# Comparing minibinder variants against Rothia general stress protein 16U

The target is general stress protein 16U from Rothia.

Target sequence: MAINLSKGQKLDLSKDSSLTQVRLGLGWDPIKTKGLFGRIKEKAVDLDASVIGYDAAGNLLEVVFYGSLRSVNGSIIHHGDNLTGAGEGDDEVIDINLPGVDARVAFLALVITSYSGDQFSNIDNAFVRVENVATRQEMARFSMTEKGSHTGLMVALLARVGRGWELRAIGDPLPGAARTPRDVIDPVKRYLV

Starting binder sequence: DEKLRKIFRYYYKVVTYIYKEYYEWGEITKEQAEEKLKKAFDHFIKSLRIYAEKKGLPFNYKQ

The two are predicted to dock like this:
């Protein structure tokens, strides 16, 4: 049974004792703009999903994205060009083996950045969905309608709580020219609570 | 084909990022950049092989 998360809502992932590997699937619709004669145009965008790991003090530990597909111990895997077709309907897929995440990691930030510099004012129906890999069932979905001149988006946060993890739906614009996860390492820190 | 375009776009982005690490940011050595480029190319070839297999096309690449 999938839960539709709203901005600011949380999901306690520890309540499913069988949950180990989660799949974060991100998707969006093509940019639609009005052309010279008012016709709807679809414009291609190049968005990238990243997971940024921080310790409890907010220090950067690692970044998993197209430029570094795996965390050091292999618990976080970005599917890159998605060779297997995992997460059908998703544009970007990241798998996280929650028990295997390095013990120093207190926060995993899920962010989207625009490689081409296209603004989120041109993005429709962006979402993140959370899938239990073992059962292949969608546990939750967070649809984001935030539009604006920003090129980076703070999508969600996985926070370590006790021996488990809590997913927090955020959906906030990130400041500045955010084209790669390198650009948002500092702005993301305000969410690490 | 969009799958094929994704394979090429992914490779382009990875190579471009390695270029920035080496030339623009100076964060890796020449040797590290060469190692990363080899891994990026090997992944690109693997992606093309998988694509060809799914399409029933022959794929012949020799190192």
């Amino acid at each position: 049974m999938a839960i539709n998360l709203s901005k600011g809502q949380k999901l306690d992932l520890s309540k499913d004792s069988s949950l180990t590997q989660v799949r974060l699937g991100l998707g969006w619709d093509p940019i639609k703009t009005k052309g010279l004669f008012g016709r709807i145009k679809e414009k291609a965008v190049d968005l990238d999903a990243s997971v940024i790991g921080y310790d409890a003090a907010g220090n950067l530990l690692e970044v998993v994205f197209y430029g570094s597909l795996r965390s050091v111990n292999g618990s976080i895997i970005h599917h890159g060009d998605n060779l297997t077709g995992a997460g059908e309907g998703d544009d970007e897929v990241i798998d996280i083996n929650l028990p295997g995440v390095d013990a120093r990691v207190a926060f995993l930030a899920l962010v989207i950045t625009s490689y081409s510099g296209d603004q989120f004012s041109n993005i429709d129906n962006a979402f993140v969905r959370v899938e239990n890999v073992a059962t292949r069932q969608e546990m939750a979905r967070f649809s984001m309608t935030e539009k604006g001149s920003h090129t980076g988006l703070m999508v969600a946060l996985l926070a370590r709580v006790g021996r488990g993890w809590e997913l927090r739906a955020i959906g906030d614009p990130l400041p500045g020219a955010a084209r790669t996860p390198r650009d948002v390492i500092d702005p993301v820190k305000r969410y690490l609570v | 084909d969009e799958k094929l375009r994704k394979i090429f776009r992914y490779y382009y982005k990875v190579v471009t990022y390695i270029y920035k690490e080496y030339y623009e940011w100076g964060e890796i050595t020449k040797e590290q950049a060469e190692e990363k480029l080899k891994k990026a190319f090997d992944h690109f070839i693997k992606s093309l092989r998988i694509y060809a297999e799914k399409k029933g096309l022959p794929f012949n690449y020799k190192q």

All structures and binding outcomes here are computed predictions, not laboratory measurements.

## K6T, W25L and S47F

Q: Would the K6T, W25L, S47F variant be a stronger or a weaker candidate for binding?

A: Weaker, the prediction suggests. In the starting binder, Lys6 and Ser47 contact target Asp81, and Trp25 rests against target Arg182. The candidate cannot be placed reliably, and no single substitution can be blamed. The starting design remains the incumbent, the best so far.

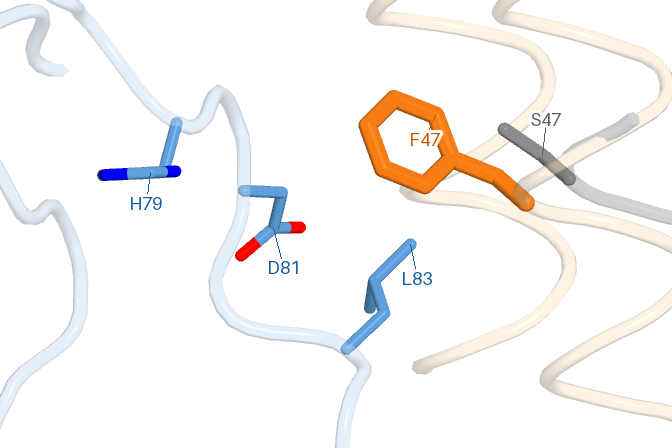
S47F near target His79, Asp81 and Leu83, with the old side chain gray, the new one orange and target residues blue. The close-ups each come from a single predicted structure, whose polar contacts are dashed; some don't hold up in repeat predictions, and the text doesn't count them.

## Y10L, K13R and Y17R

Q: How would you describe the impact of Y10L, K13R and Y17R on binding?

A: Strongly negative, as modelled. On the incumbent's first helix, Tyr10 and Tyr17 meet target Tyr66 and Phe65 respectively, while Lys13 pairs with target Asp46 and Asp48. Replacing all three leaves no dependable bound structure, and their separate effects are unresolved.

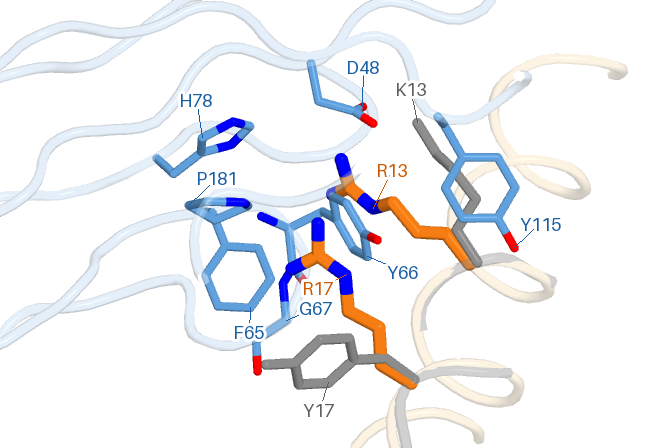
K13R and Y17R overlaid on the earlier pose, near target Asp48, Phe65, Tyr66 and Tyr115.

## H43R

Q: Relative to the incumbent, is H43R a tighter or a looser binder?

A: It is predicted to be tighter. His43, on the binder's second helix, hydrogen-bonds to target Asp81. Arginine makes a salt bridge there and also reaches target Leu69 and the His79 backbone, so its length and charge probably help. Binder Tyr12 gains contact with target Tyr115. H43R is carried forward.

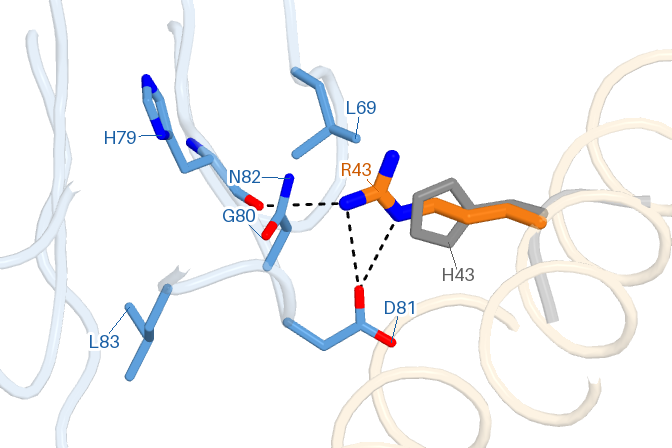
H43R beside target Leu69, His79 and Asp81.

## I7H

Q: Would I7H make a stronger or a weaker candidate?

A: Weaker, by the computation. Ile7 on the binder's first helix only grazes target Asp81, whereas histidine hydrogen-bonds to it and touches target Leu83. However, binder Lys6 and Tyr10 lose hydrogen bonds to the target backbone. Fitting in the polar ring may cost more than it returns, and Ile7 stays.

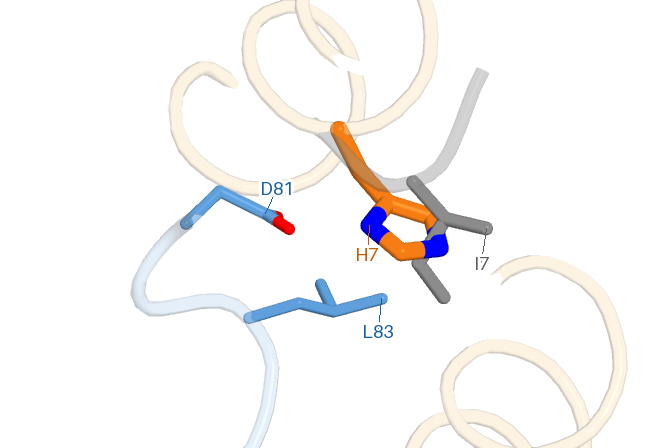
I7H with target Asp81 and Leu83.

## R9H, V14S and R43H

Q: What impact do R9H, V14S and R43H have on binding?

A: Negligible, in the prediction. Binder His9 trades a salt bridge to target Asp46 for a hydrogen bond and touches target Tyr115. Binder Ser14 bonds to the backbone of target Tyr66, and restoring His43 gives up the salt bridge to target Asp81. Gains and losses may cancel, and the incumbent stands.

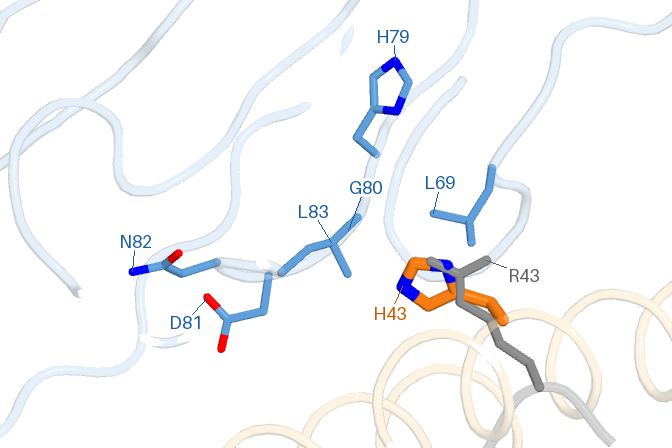
R43H near target Leu69, Asp81 and Leu83.

## K46S

Q: Does K46S bind more tightly or more loosely than the incumbent?

A: Neither; predicted affinity is about the same. At this position on the binder's second helix, neither lysine nor serine keeps a lasting contact with the target, which likely explains the indifference. Lys46 is retained.

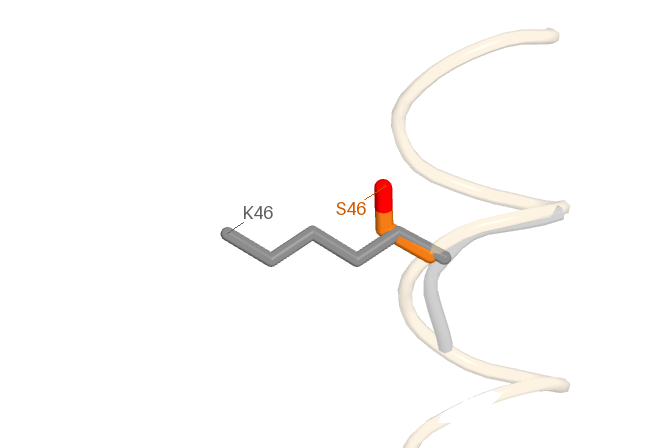
K46S, with no target residue near enough to draw.

## V14S, K39Q and R43H

Q: Would V14S, K39Q and R43H together give a stronger or a weaker candidate?

A: Much stronger, the modelling suggests. On the binder's second helix, Lys39 has no stable partner, but Gln39 lies against target Leu69 and Arg70 and hydrogen-bonds to their backbone. Nearby, binder Lys36 engages target Ser68. Binder Ser14 replaces valine's packing against target Tyr66 with a bond to its backbone, and His43 bonds to target Asp81.

V14S and R43H gave no net gain alongside R9H, which points toward Gln39 without isolating it. All three substitutions enter the new incumbent.

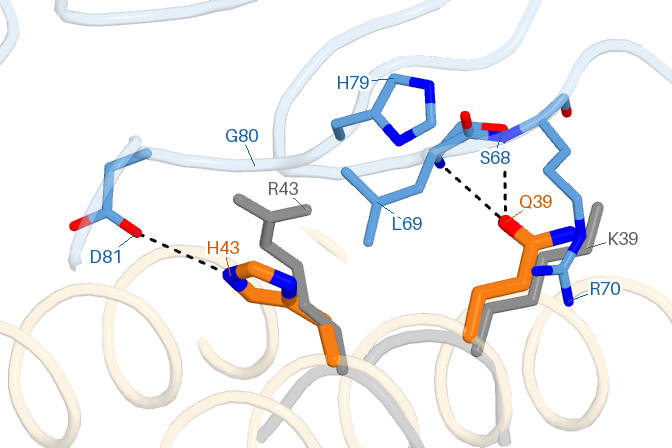
R43H and K39Q near target Ser68, Leu69, Arg70 and Asp81, with the old binder overlaid on the new pose.

## I7V, R9A and S14Y

Q: How do I7V, R9A and S14Y affect binding?

A: Very negatively, as computed. The incumbent's Ile7 touches target Leu83, its Arg9 pairs with target Asp46, and its Ser14 bonds to target Tyr66. The candidate has no trustworthy placement. Lost contacts or crowding by tyrosine could be responsible, and none of the three is kept.

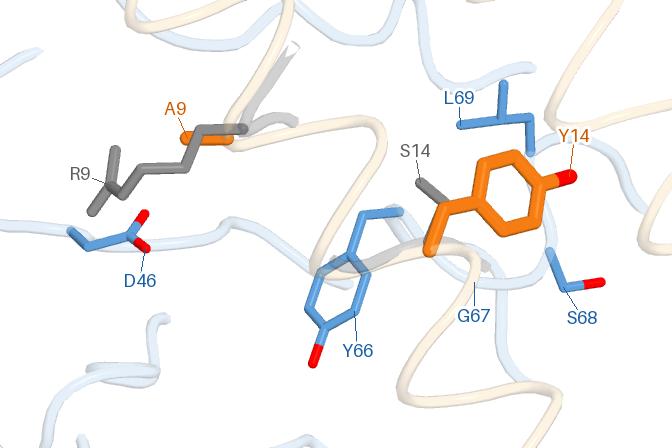
S14Y and R9A with target Asp46, Tyr66 and Gly67.

## Q39E

Q: Is Q39E a tighter or a looser binder than the incumbent?

A: Far looser, by prediction. Binder Glu39 gains a salt bridge to target Arg70 but loses the bond to that residue's backbone, and binder Lys36 no longer nestles against target Ser68. Glutamine's amide can donate hydrogen bonds while a carboxylate cannot, which may be why this target loop prefers it.

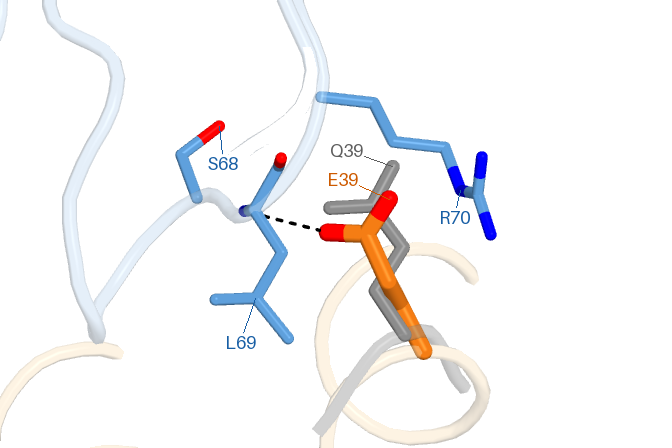
Q39E beside target Ser68, Leu69 and Arg70.

## Y10T

Q: Would Y10T be a stronger or a weaker candidate?

A: Much weaker, as modelled. Binder Tyr10 spans target Tyr66, Gly80 and Asp81, while threonine makes no persistent contact. Binder Ile7 and Lys36 also lose contacts, though others appear elsewhere. The large ring seems to fill a space between target loops that threonine cannot.

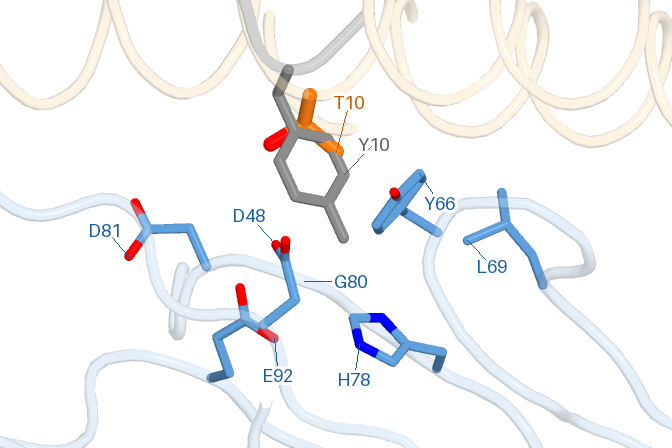
Y10T among target Tyr66, Leu69, Gly80 and Asp81.

## K13V

Q: How would you describe the impact of K13V?

A: The predicted effect is severely negative. Binder Lys13 forms salt bridges with target Asp46 and Asp48 and runs alongside target Tyr66 and Tyr115. Valine has neither the reach nor the charge, a plausible reason that no reliable complex emerges.

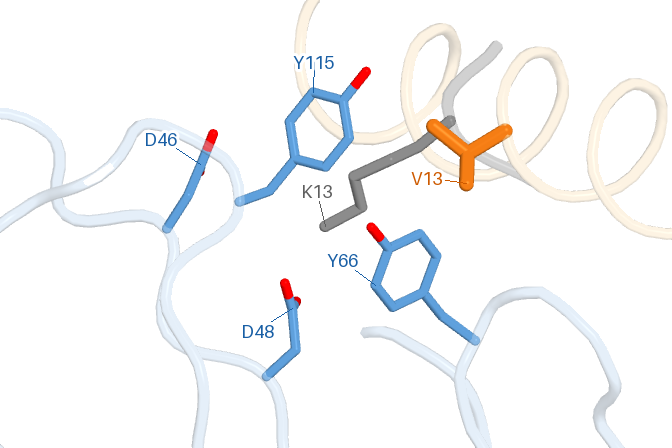
K13V with target Asp46, Asp48, Tyr66 and Tyr115.

## Q39G

Q: Does Q39G tighten or loosen binding?

A: It loosens predicted binding. Glycine only brushes target Leu69, without glutamine's backbone bonds, and binder His43 loses its bond to target Asp81. This supports a role for Gln39 itself. The penalty is milder than with glutamate, so a misplaced charge may cost more than a missing side chain.

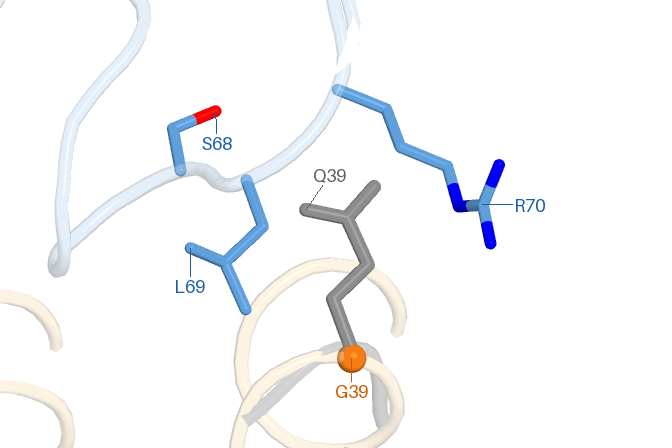
Q39G near target Ser68, Leu69 and Arg70.

## K13E

Q: Would K13E give a stronger or a weaker candidate?

A: Far weaker, the computation indicates. The bound arrangement is too uncertain to read, but glutamate would put a negative charge where binder Lys13 pairs with target Asp46 and Asp48, presumably turning attraction into repulsion.

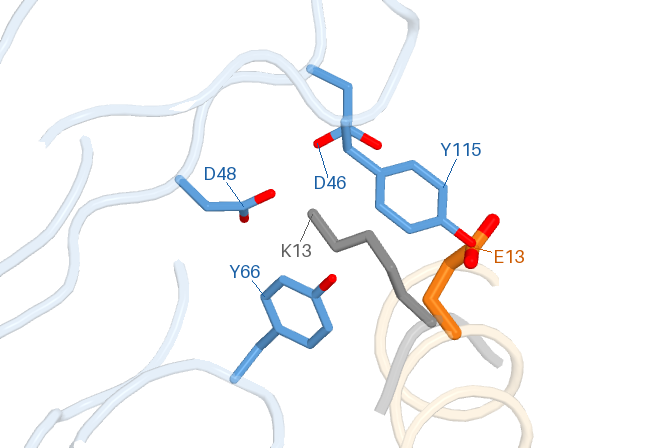
K13E overlaid on the earlier pose, with target Asp46, Asp48, Tyr66 and Tyr115.

## K13Y

Q: What is the impact of K13Y on binding?

A: Strongly negative, in the model, and no convincing placement is found. Tyrosine offers bulk but cannot replace lysine's salt bridges. With valine and glutamate also faring badly, the target's aspartate pair appears to need a positive partner. Binder Lys13 stays.

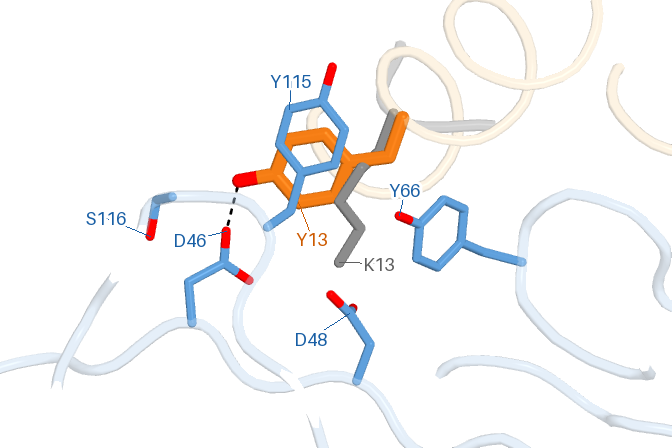
K13Y near target Asp46, Asp48, Tyr66 and Tyr115.

## Y17E

Q: Relative to the incumbent, is Y17E tighter or looser?

A: Much looser, as predicted. Binder Tyr17 lies against target Phe65, Tyr66 and Thr180. Glutamate still touches both rings and adds a salt bridge to target Arg182, but loses Thr180, while binder Gln39 loses packing with target Leu69. A charged group probably suits this aromatic patch poorly, so Tyr17 is retained.

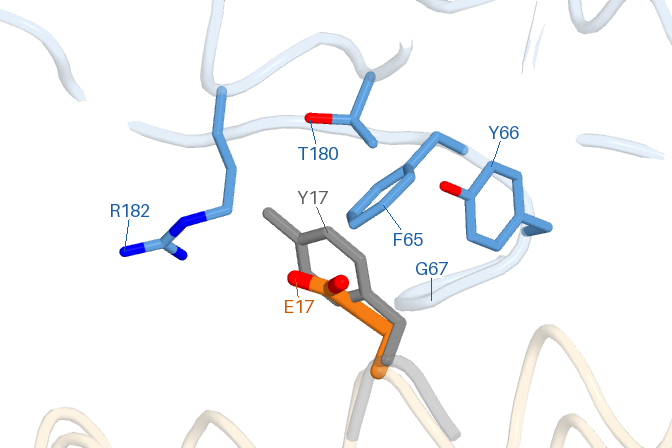
Y17E with target Phe65, Tyr66, Thr180 and Arg182.

## R9H

Q: Would R9H alone make a stronger or a weaker candidate?

A: Stronger, the prediction suggests. Arg9 on the binder's first helix forms a salt bridge with target Asp46. Histidine hydrogen-bonds to that residue and also leans on target Tyr115. The compact ring may add enough packing to outweigh the lost charge pair. R9H is carried forward.

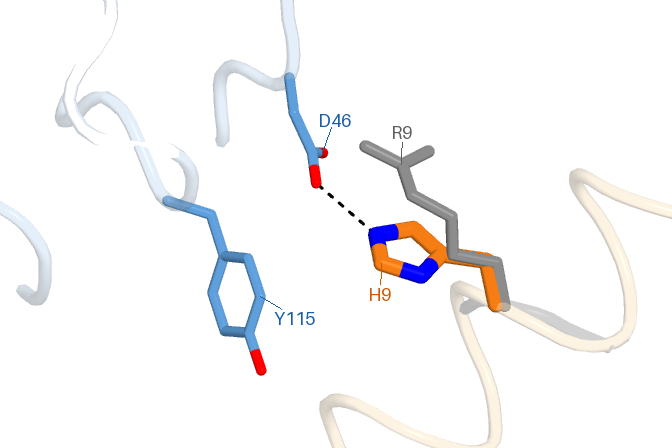
R9H beside target Asp46 and Tyr115.

## The resulting design

The overall best design carries R9H, V14S and K39Q, with position 43 back at histidine. Its predicted binding is far better than that of the start, and its interface is modelled with confidence.

Final binder sequence: DEKLRKIFHYYYKSVTYIYKEYYEWGEITKEQAEEKLKQAFDHFIKSLRIYAEKKGLPFNYKQ

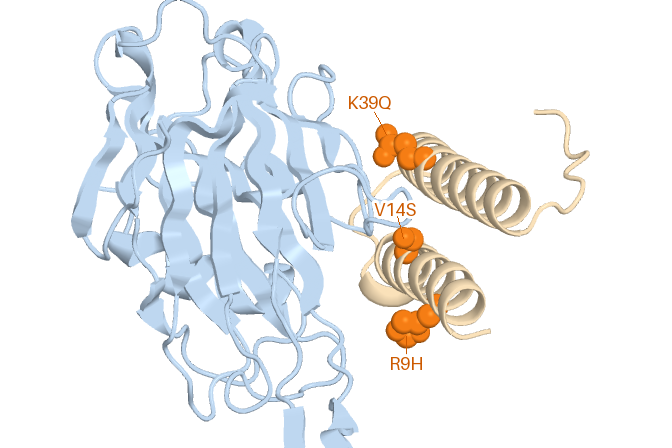
The whole final complex, with the target pale blue, the binder pale orange and side chains that differ from the start as orange spheres.

## What this target wants from a binder

On the binder's first helix, the predictions favor Lys13 facing target Asp46 and Asp48, flanked by aromatic rings: Tyr10 against target Tyr66, Gly80 and Asp81, and Tyr17 against target Phe65 and Tyr66. Histidine is preferred to arginine at position 9, and isoleucine to histidine at position 7. Small, polar Ser14 fits, though its own contribution is never isolated.

On the second helix, they favor a neutral amide at position 39, bonded to the backbone of target Leu69 and Arg70. Position 43 offers target Asp81 a polar partner: arginine beats histidine in the starting design but is untested alongside Gln39. Position 46 tolerates serine.

The predictions argue against removing the charge at binder position 13, shrinking Tyr10, or placing glutamate at 13, 17 or 39. At 17 and 39, even a new salt bridge accompanies much weaker modelled binding, so an added contact should be weighed against what it displaces.